An isoleucine set among aspartates in the surface loops was the most distinctive residue of the binding site on the PLAT domain of phospholipase C from Paraclostridium bifermentans. Variants of a 79-residue minibinder were compared at this site, each against the current lead. All structures and effects came from calculation, and none was measured in the laboratory.

Target sequence: NEFNIVLKTADNKYAGTDDNVYFGFETNEGKKFEWKLDNAGNDFERNQVDNYILKTKDGEEVDINNISNYWIRKERLTSISDDWELSNFKLIANGKVIQQQDVNKVFTGNETYYINK

Starting binder sequence: GNFYFTEEDAGPDLSPRDLRREVFALLFRILRKKGYGDREAREAAIYYIRNMSPKERRALIEHAIRKYRRRRARARRAQ

Structure prediction before any mutation:
């Protein structure tokens, strides 16, 4: 399967971040996958849409119907939080949007936003 | 503490001066975002660089180098 996640940083002053951002999910059997979201350009700038291709280690296939939950996790780069405001996201599998939400959340410090199916 | 970076810190892609500039700019931006005034953010950024832990120092160096490489690669593609 081909997965990608599309994230929009809000169009508000100071919404962007240089902190680390991760996307992950857990299977019904409890197996966890997590990726650091890190493209060649500047990630998570104000009003920017970022698209990340998610590749498993060694090409492992994951059935989207076997995923119990997803998350977006922010991690401080320094001891000073570079707060991030996430407007929305889309999770895409095989060209189809399988999950999307208007989140409208400010991530502070080290924080995880859980996305239930 | 030591405000300066070494050639070893910067590696082949940046000068130590350019590395310091990148790290300072990142900290300054974050501090301004937290509500510090211009002067206060500059002073706090300098203090942070002098007093950061070895772990924080490595993380900031790695991040600054990655951002620099991304910006350079983007500039070459635009030319």
């Amino acid at each position: 399967n081909e997965f990608n996640i599309v994230l929009k940083t809000a169009d508000n002053k100071y919404a962007g971040t240089d902190d680390n951002v991760y996307f992950g999910f857990e299977t019904n059997e409890g197996k966890k996958f997590e990726w650091k979201l890190d493209n060649a350009g500047n990630d998570f700038e104000r009003n920017q849409v970022d698209n990340y291709i998610l590749k498993t280690k060694d090409g492992e296939e994951v059935d989207i119907n076997n995923i119990s939950n997803y998350w977006i996790r922010k991690e401080r780069l320094t001891s000073i939080s570079d707060d991030w405001e996430l407007s929305n996201f889309k999770l895409i599998a095989n060209g189809k949007v399988i999950q999307q939400q208007d989140v409208n959340k400010v991530f502070t410090g080290n924080e995880t936003y859980y996305i239930n199916k | 503490g030591n405000f300066y970076f070494t050639e070893e810190d910067a590696g082949p892609d940046l000068s130590p001066r350019d590395l310091r500039r990148e790290v300072f700019a990142l900290l300054f931006r974050i501090l301004r975002k937290k509500g510090y005034g211009d002067r206060e953010a500059r002073e706090a950024a300098i203090y942070y660089i002098r007093n950061m832990s070895p772990k924080e120092r490595r993380a900031l160096i790695e991040h600054a180098i990655r951002k620099y490489r991304r910006r350079r690669a983007r500039a070459r593609r635009a030319q």

In the starting design, binder residues Ile30, Leu31, Lys34 and Tyr48 surrounded that isoleucine, Ile80, while Leu26, Leu60 and His63 covered the target's Leu77. Lysines and arginines on binder helices 1 and 3 paired with the target's Asp18, Asp38, Asp43 and Asp82.

## Variant 1: K67E

The K67E swap in helix 3 was predicted to impair binding. Lys67 had formed a salt bridge with target Asp18, whereas the glutamate only grazed Gly41 and Asn42. Elsewhere, binder Tyr48 lost its hydrogen bonding to target Ser79. A negative charge probably suited this acidic surface poorly, and the starting design remained the current lead.

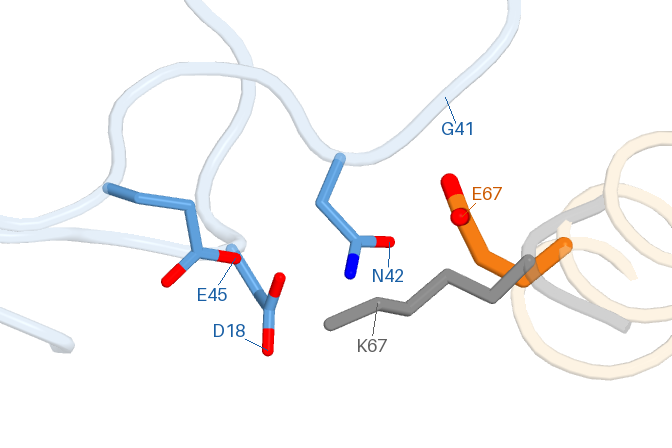
K67E is shown with the old side chain in gray, the new one in orange, and target Asp18, Gly41, Asn42 and Glu45 in blue. Throughout, dashed lines are the polar contacts of just the one model drawn; some don't hold up in repeat predictions, and the text doesn't count them.

## Variant 2: L60V, I65V and R70K

Computed binding went up with L60V, I65V and R70K, all in helix 3, and this variant became the current lead. Lys70 preserved the arginine's salt bridges to target Asp38 and Asp43 and its hydrogen bond to the Asn39 backbone, and it also bonded to the Gly41 backbone. The shorter Val60 largely withdrew from target Leu77 and Thr78, while position 65 had no lasting contact in either form. The added backbone bond may have helped, but the swaps were not tested separately.

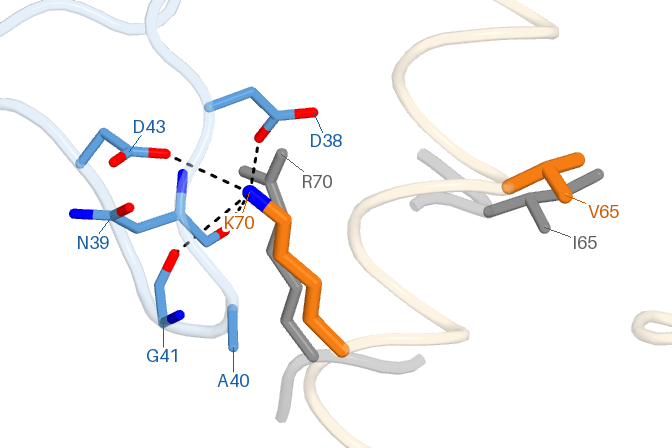
R70K and I65V are shown with target Asp38, Asn39, Ala40, Gly41 and Asp43.

## Variant 3: E56L

E56L, early in helix 3, came out behind in the prediction and was dropped. Glu56 had rested against target Thr78 and hydrogen-bonded to the backbone of Ser79. Leucine lay against both residues but could not supply that bond, which suggested that nonpolar contact was a poor substitute for a polar link to this loop.

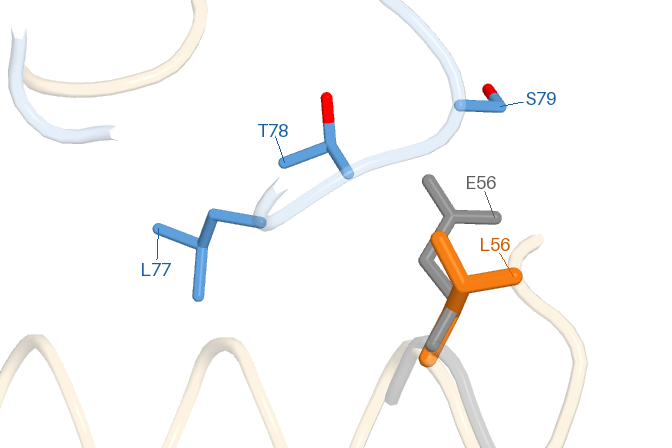
E56L appears beside target Leu77, Thr78 and Ser79.

## Variant 4: K67Y

The calculation disfavored K67Y, so the lysine stayed. Tyrosine exchanged the salt bridge to target Asp18 for contact with Asn42, and binder Arg29 lost its pairing with target Asp82. The bulky ring may have fitted this polar patch poorly and disturbed the contacts around it.

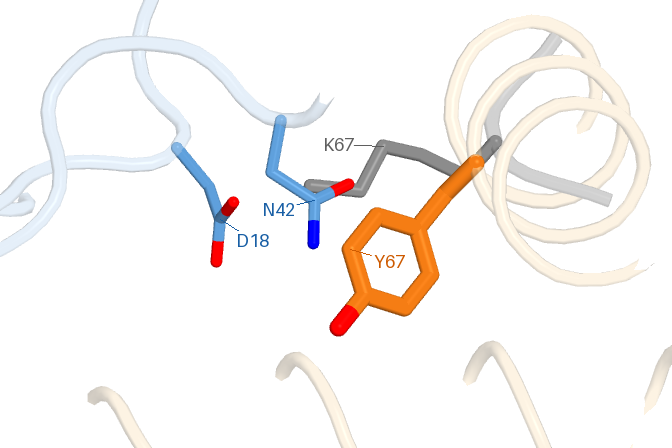
K67Y is drawn with target Asp18 and Asn42.

## Variant 5: Y4N

Y4N left computed binding essentially unchanged and was not carried forward. Position 4 lay in a loop near the binder's N terminus, where neither tyrosine nor asparagine held a consistent contact with the target. The ring therefore appeared to contribute little to the interface.

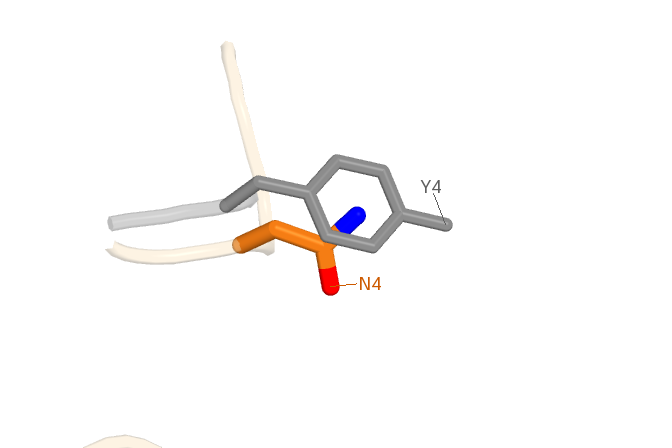
Y4N is shown with no target residue near enough to be drawn.

## Variant 6: A64S

The variant carrying A64S was predicted to bind slightly better and became the current lead. The swap added a hydroxyl group to helix 3, but neither alanine nor serine engaged the target steadily. The contacts did not explain this small gain.

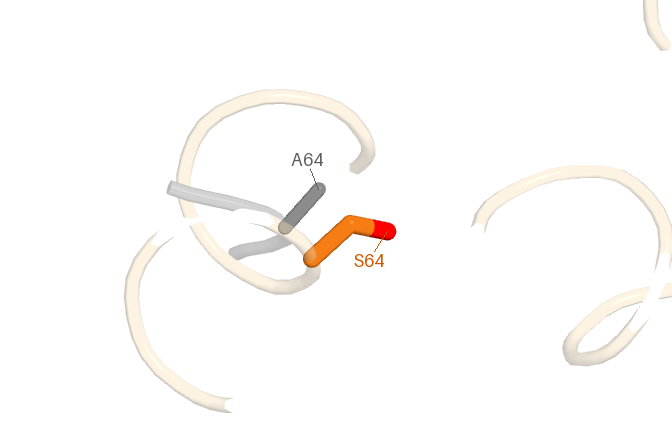
A64S is shown with no target residue in drawing range.

## Variant 7: L27Y

L27Y in helix 1 was predicted to improve binding. Leu27 had only brushed target Thr78 and Ile80, whereas tyrosine packed against both. Binder Leu26 also gained contact with target Leu77, although binder His63 lost a hydrogen bond to target Asp18. The larger ring probably filled space beside the loop that leucine could not reach. The current lead now carried Tyr27 along with Val60, Ser64, Val65 and Lys70.

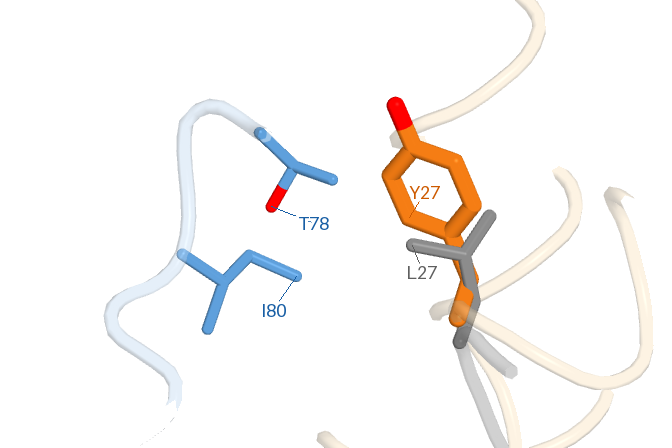
L27Y appears with target Thr78 and Ile80.

## Variant 8: E56R

E56R came out level in the prediction and was not adopted. Like glutamate, arginine lay against target Thr78 and Ser79, but its hydrogen bonding went to the backbone of Leu77 and Thr78 instead of Ser79. It also brought a positive charge near target Arg76, possibly offsetting some benefit. Taken with E56L, this suggested that bonding to the loop backbone mattered more than the sign of the charge.

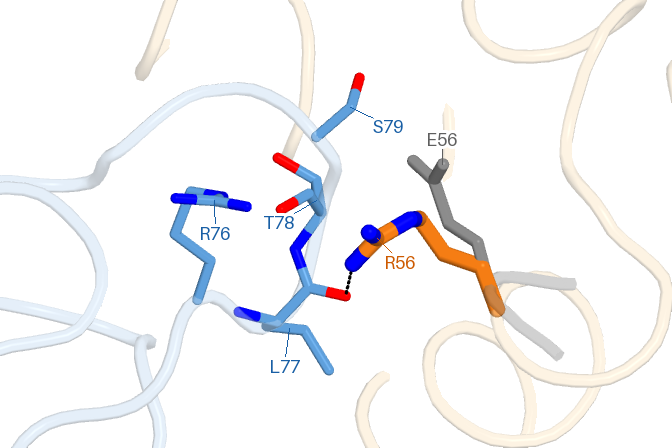
E56R is drawn with target Arg76, Leu77, Thr78 and Ser79.

## Variant 9: R66Y

Computed binding went down with R66Y in helix 3, and the swap was discarded. Arg66 had lain against target Asp38 and formed a salt bridge with it. Tyrosine kept the packing and hydrogen-bonded to Asp38 and the Asn39 backbone, but bonds from a neutral side chain apparently did not make up for the lost charge pair.

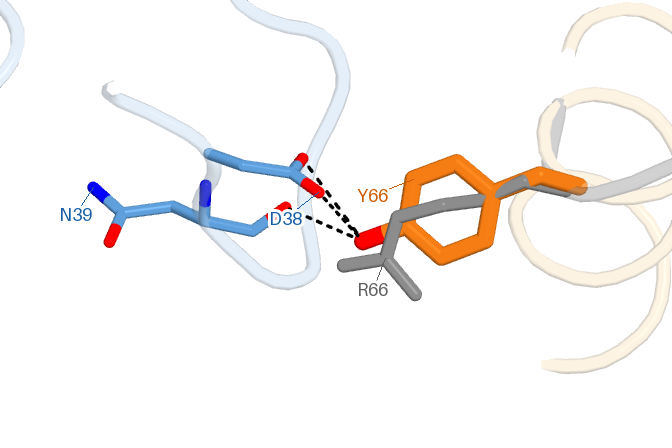
R66Y is shown beside target Asp38 and Asn39.

## Variant 10: I30N, H63N and K70T

The combination of I30N, H63N and K70T was predicted to bind far worse and was rejected. In the current lead, Ile30 covered target Ile80 and Asp82, His63 lay against Asp18 and Leu77, and Lys70 paired with Asp38 and Asp43. The variant could not be placed reliably on the target, so its contacts were unknown. Removing a hydrophobic side chain, a ring and a charge together probably weakened several parts of the interface, but no single swap could be blamed.

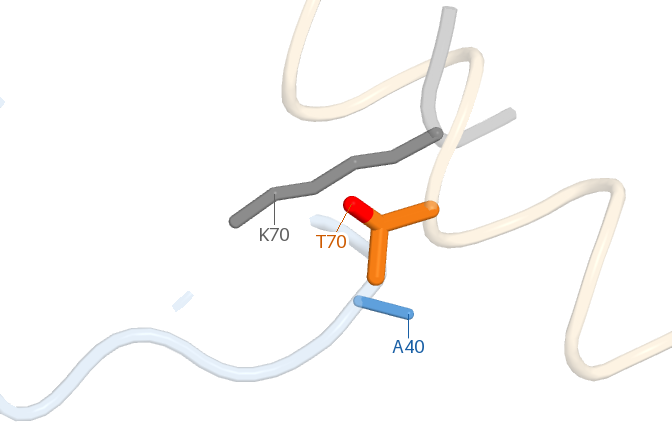
K70T is shown near target Ala40, with the old binder superimposed on the new pose.

## Variant 11: Y48E

The calculation neither favored nor disfavored Y48E in helix 2, and the tyrosine was retained. Glutamate still touched target Ile80 and added a hydrogen bond to Ser79. Meanwhile, binder Tyr27 lost its packing against Ile80, as did binder Glu56 against Ser79, so gains and losses may have cancelled.

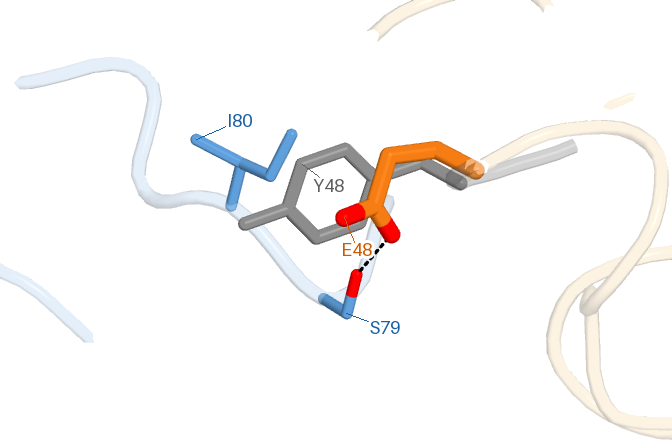
Y48E appears with target Ser79 and Ile80.

## Variant 12: Y27T, R29Q and I30Y

Together, Y27T, R29Q and I30Y in helix 1 came out far behind in the prediction and were set aside. Tyr27 and Ile30 had both packed against target Ile80, while Arg29 had formed salt bridges with Asp18 and Asp82. No trustworthy bound arrangement emerged for the variant. It shared the loss of Ile30 with variant 10, hinting that a compact hydrophobic residue mattered there, although neither variant isolated that position.

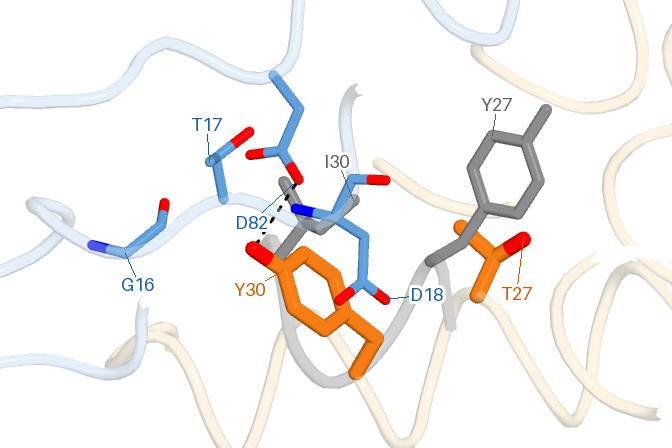
I30Y and Y27T are shown with target Gly16, Thr17, Asp18 and Asp82, with the old binder overlaid on the new pose.

## Variant 13: E43R, E56R and I61T

Computed binding held steady with E43R, E56R and I61T, and none was kept. Position 43 in helix 2 and position 61 in helix 3 had no persistent target contact before or after. Arg56 behaved as it had alone, trading the bond to the target's Ser79 backbone for bonds to the Leu77 and Thr78 backbone, close to Arg76.

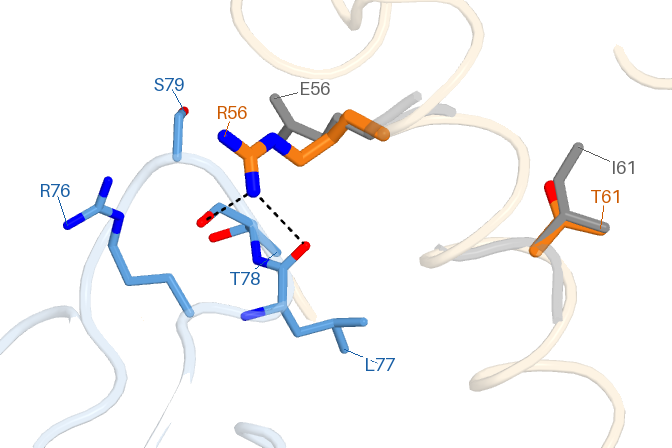
E56R and I61T are drawn with target Arg76, Leu77, Thr78 and Ser79.

## Variant 14: K55N

The K55N variant was predicted to bind about as well as the current lead and did not replace it. Neither side chain made lasting contact with the target from the start of helix 3. Even against an acidic site, a positive charge without a partner seemed dispensable.

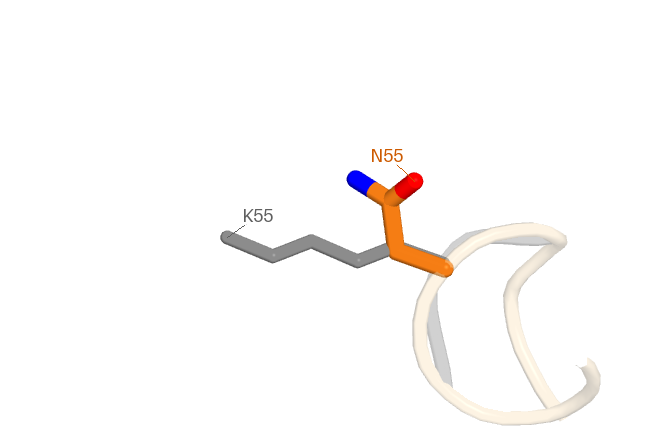
K55N is shown with no target residue close enough to include.

## Variant 15: Y48W

Y48W made no appreciable difference to predicted binding and was not taken up. Tryptophan kept the tyrosine's contact with target Ile80 and extended onto Ser79, while binder Lys34 lost its packing against Ile80. Tyrosine, glutamate and tryptophan all reached Ile80 and fared similarly, suggesting a tolerant position.

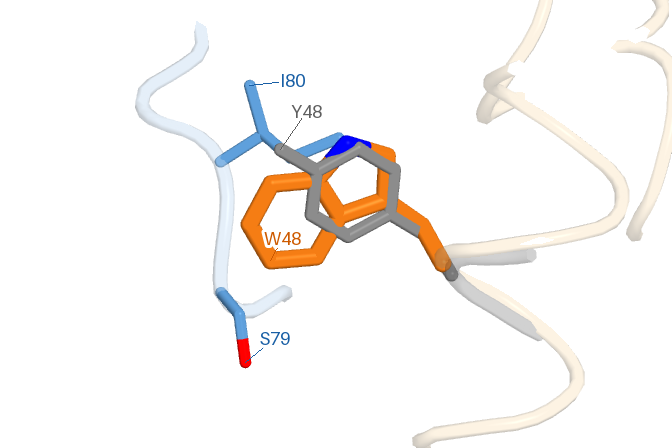
Y48W is shown beside target Ser79 and Ile80.

## Variant 16: R29H

With R29H in helix 1, computed binding stayed about the same, and the arginine was kept. Histidine gave up the salt bridges to target Asp18 and Asp82 and settled against Tyr14. Contact between the rings may have compensated, or the salt bridges may have contributed less than their appearance implied.

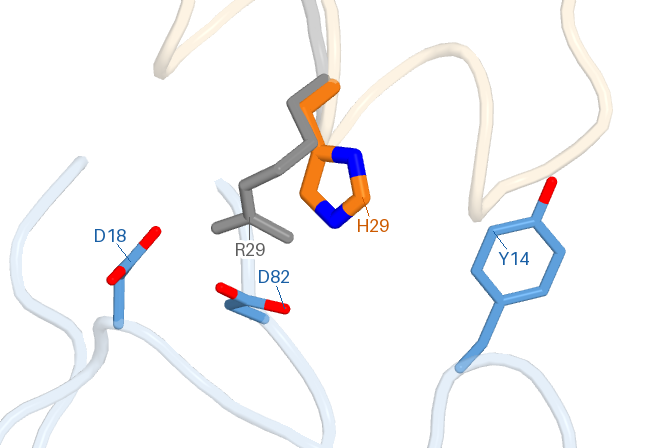
R29H appears with target Tyr14, Asp18 and Asp82.

## Variant 17: A59F

A59F in helix 3 was disfavored by the calculation and dropped. Despite its size, phenylalanine only skimmed target Leu77, as alanine had. Binder Leu26 lost its packing against Leu77, and binder Lys34 lost both its contact with target Ile80 and its salt bridge to Asp83. The ring may have shifted the binder without gaining useful contact of its own.

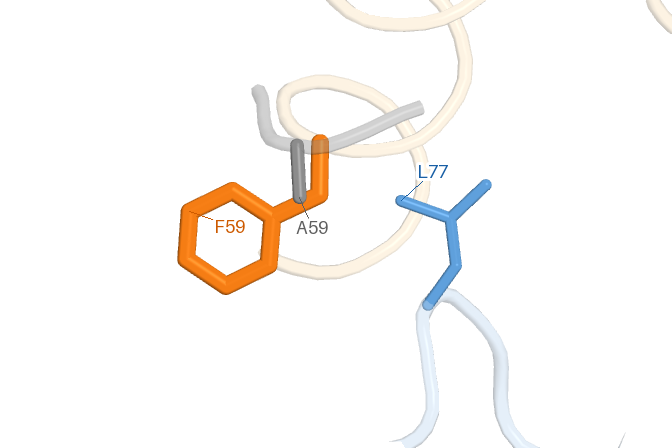
A59F is drawn with target Leu77.

## Variant 18: K67T

K67T came out about even in the prediction, leaving the current lead in place. Threonine gave up the salt bridge to target Asp18 and made no stable contact in return. Loss of that bridge alone was therefore unlikely to explain K67E and K67Y. More plausibly, the position tolerated a small neutral residue but not a negative charge or a large ring.

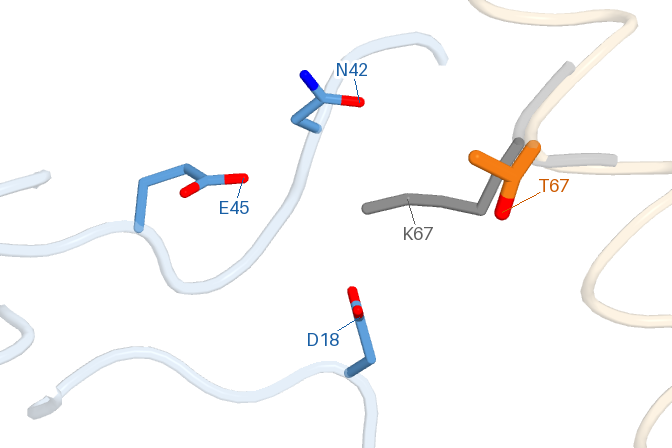
K67T is shown with target Asp18, Asn42 and Glu45.

## Variant 19: D38P

D38P was predicted neither to improve nor to impair binding and was not retained. The binder's own Asp38, in helix 2, had no regular contact with the target, and neither did its replacement. Proline often disrupts helices, but it was probably accommodated here because the position lay near the start of one.

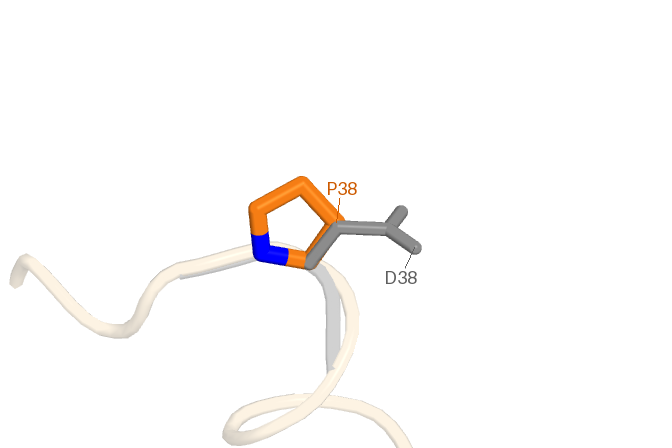
D38P is shown with no target residue close enough to appear.

## The final design

Variant 7 was the best design overall. It combined L27Y, L60V, A64S, I65V and R70K, had a confidently modelled interface, and was predicted to bind far better than the starting design.

Final binder sequence: GNFYFTEEDAGPDLSPRDLRREVFALYFRILRKKGYGDREAREAAIYYIRNMSPKERRAVIEHSVRKYRKRRARARRAQ

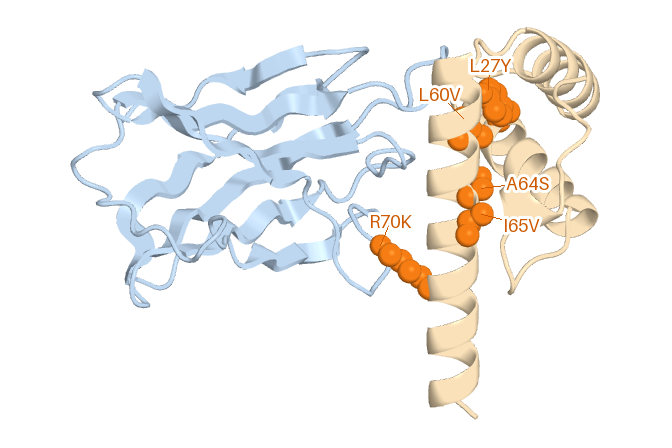
The final complex is shown with the target in pale blue, the binder in pale orange and the side chains that differ from the start as orange spheres.

## What the predictions favored

The predictions favored a binder that enclosed the target's Leu77 and Ile80 and offered positive charges to the surrounding aspartates. Binder Leu26, Tyr27, Ile30, Leu31 and His63 supplied much of the packing, and tyrosine at position 27 gave the clearest gain from a single swap. Position 56 did best with a side chain able to hydrogen-bond to the loop backbone, whether glutamate or arginine.

Among the binder's charged positions, arginine was preferred to tyrosine at 66, opposite target Asp38. Binder Lys70 paired with target Asp38 and Asp43, and binder Lys33 and Lys34 with Asp82 and Asp83, although their individual contributions were not isolated. Some salt bridges were replaceable, since histidine at 29 and threonine at 67 were tolerated. Position 48 accepted varied side chains, and most swaps away from the interface changed little.

The calculation disfavored an acidic or bulky aromatic residue at binder position 67, leucine at 56 and phenylalanine at 59. Above all, it argued against removing packing around target Ile80 together with a charge partner for the aspartates, the pattern shared by the largest predicted losses.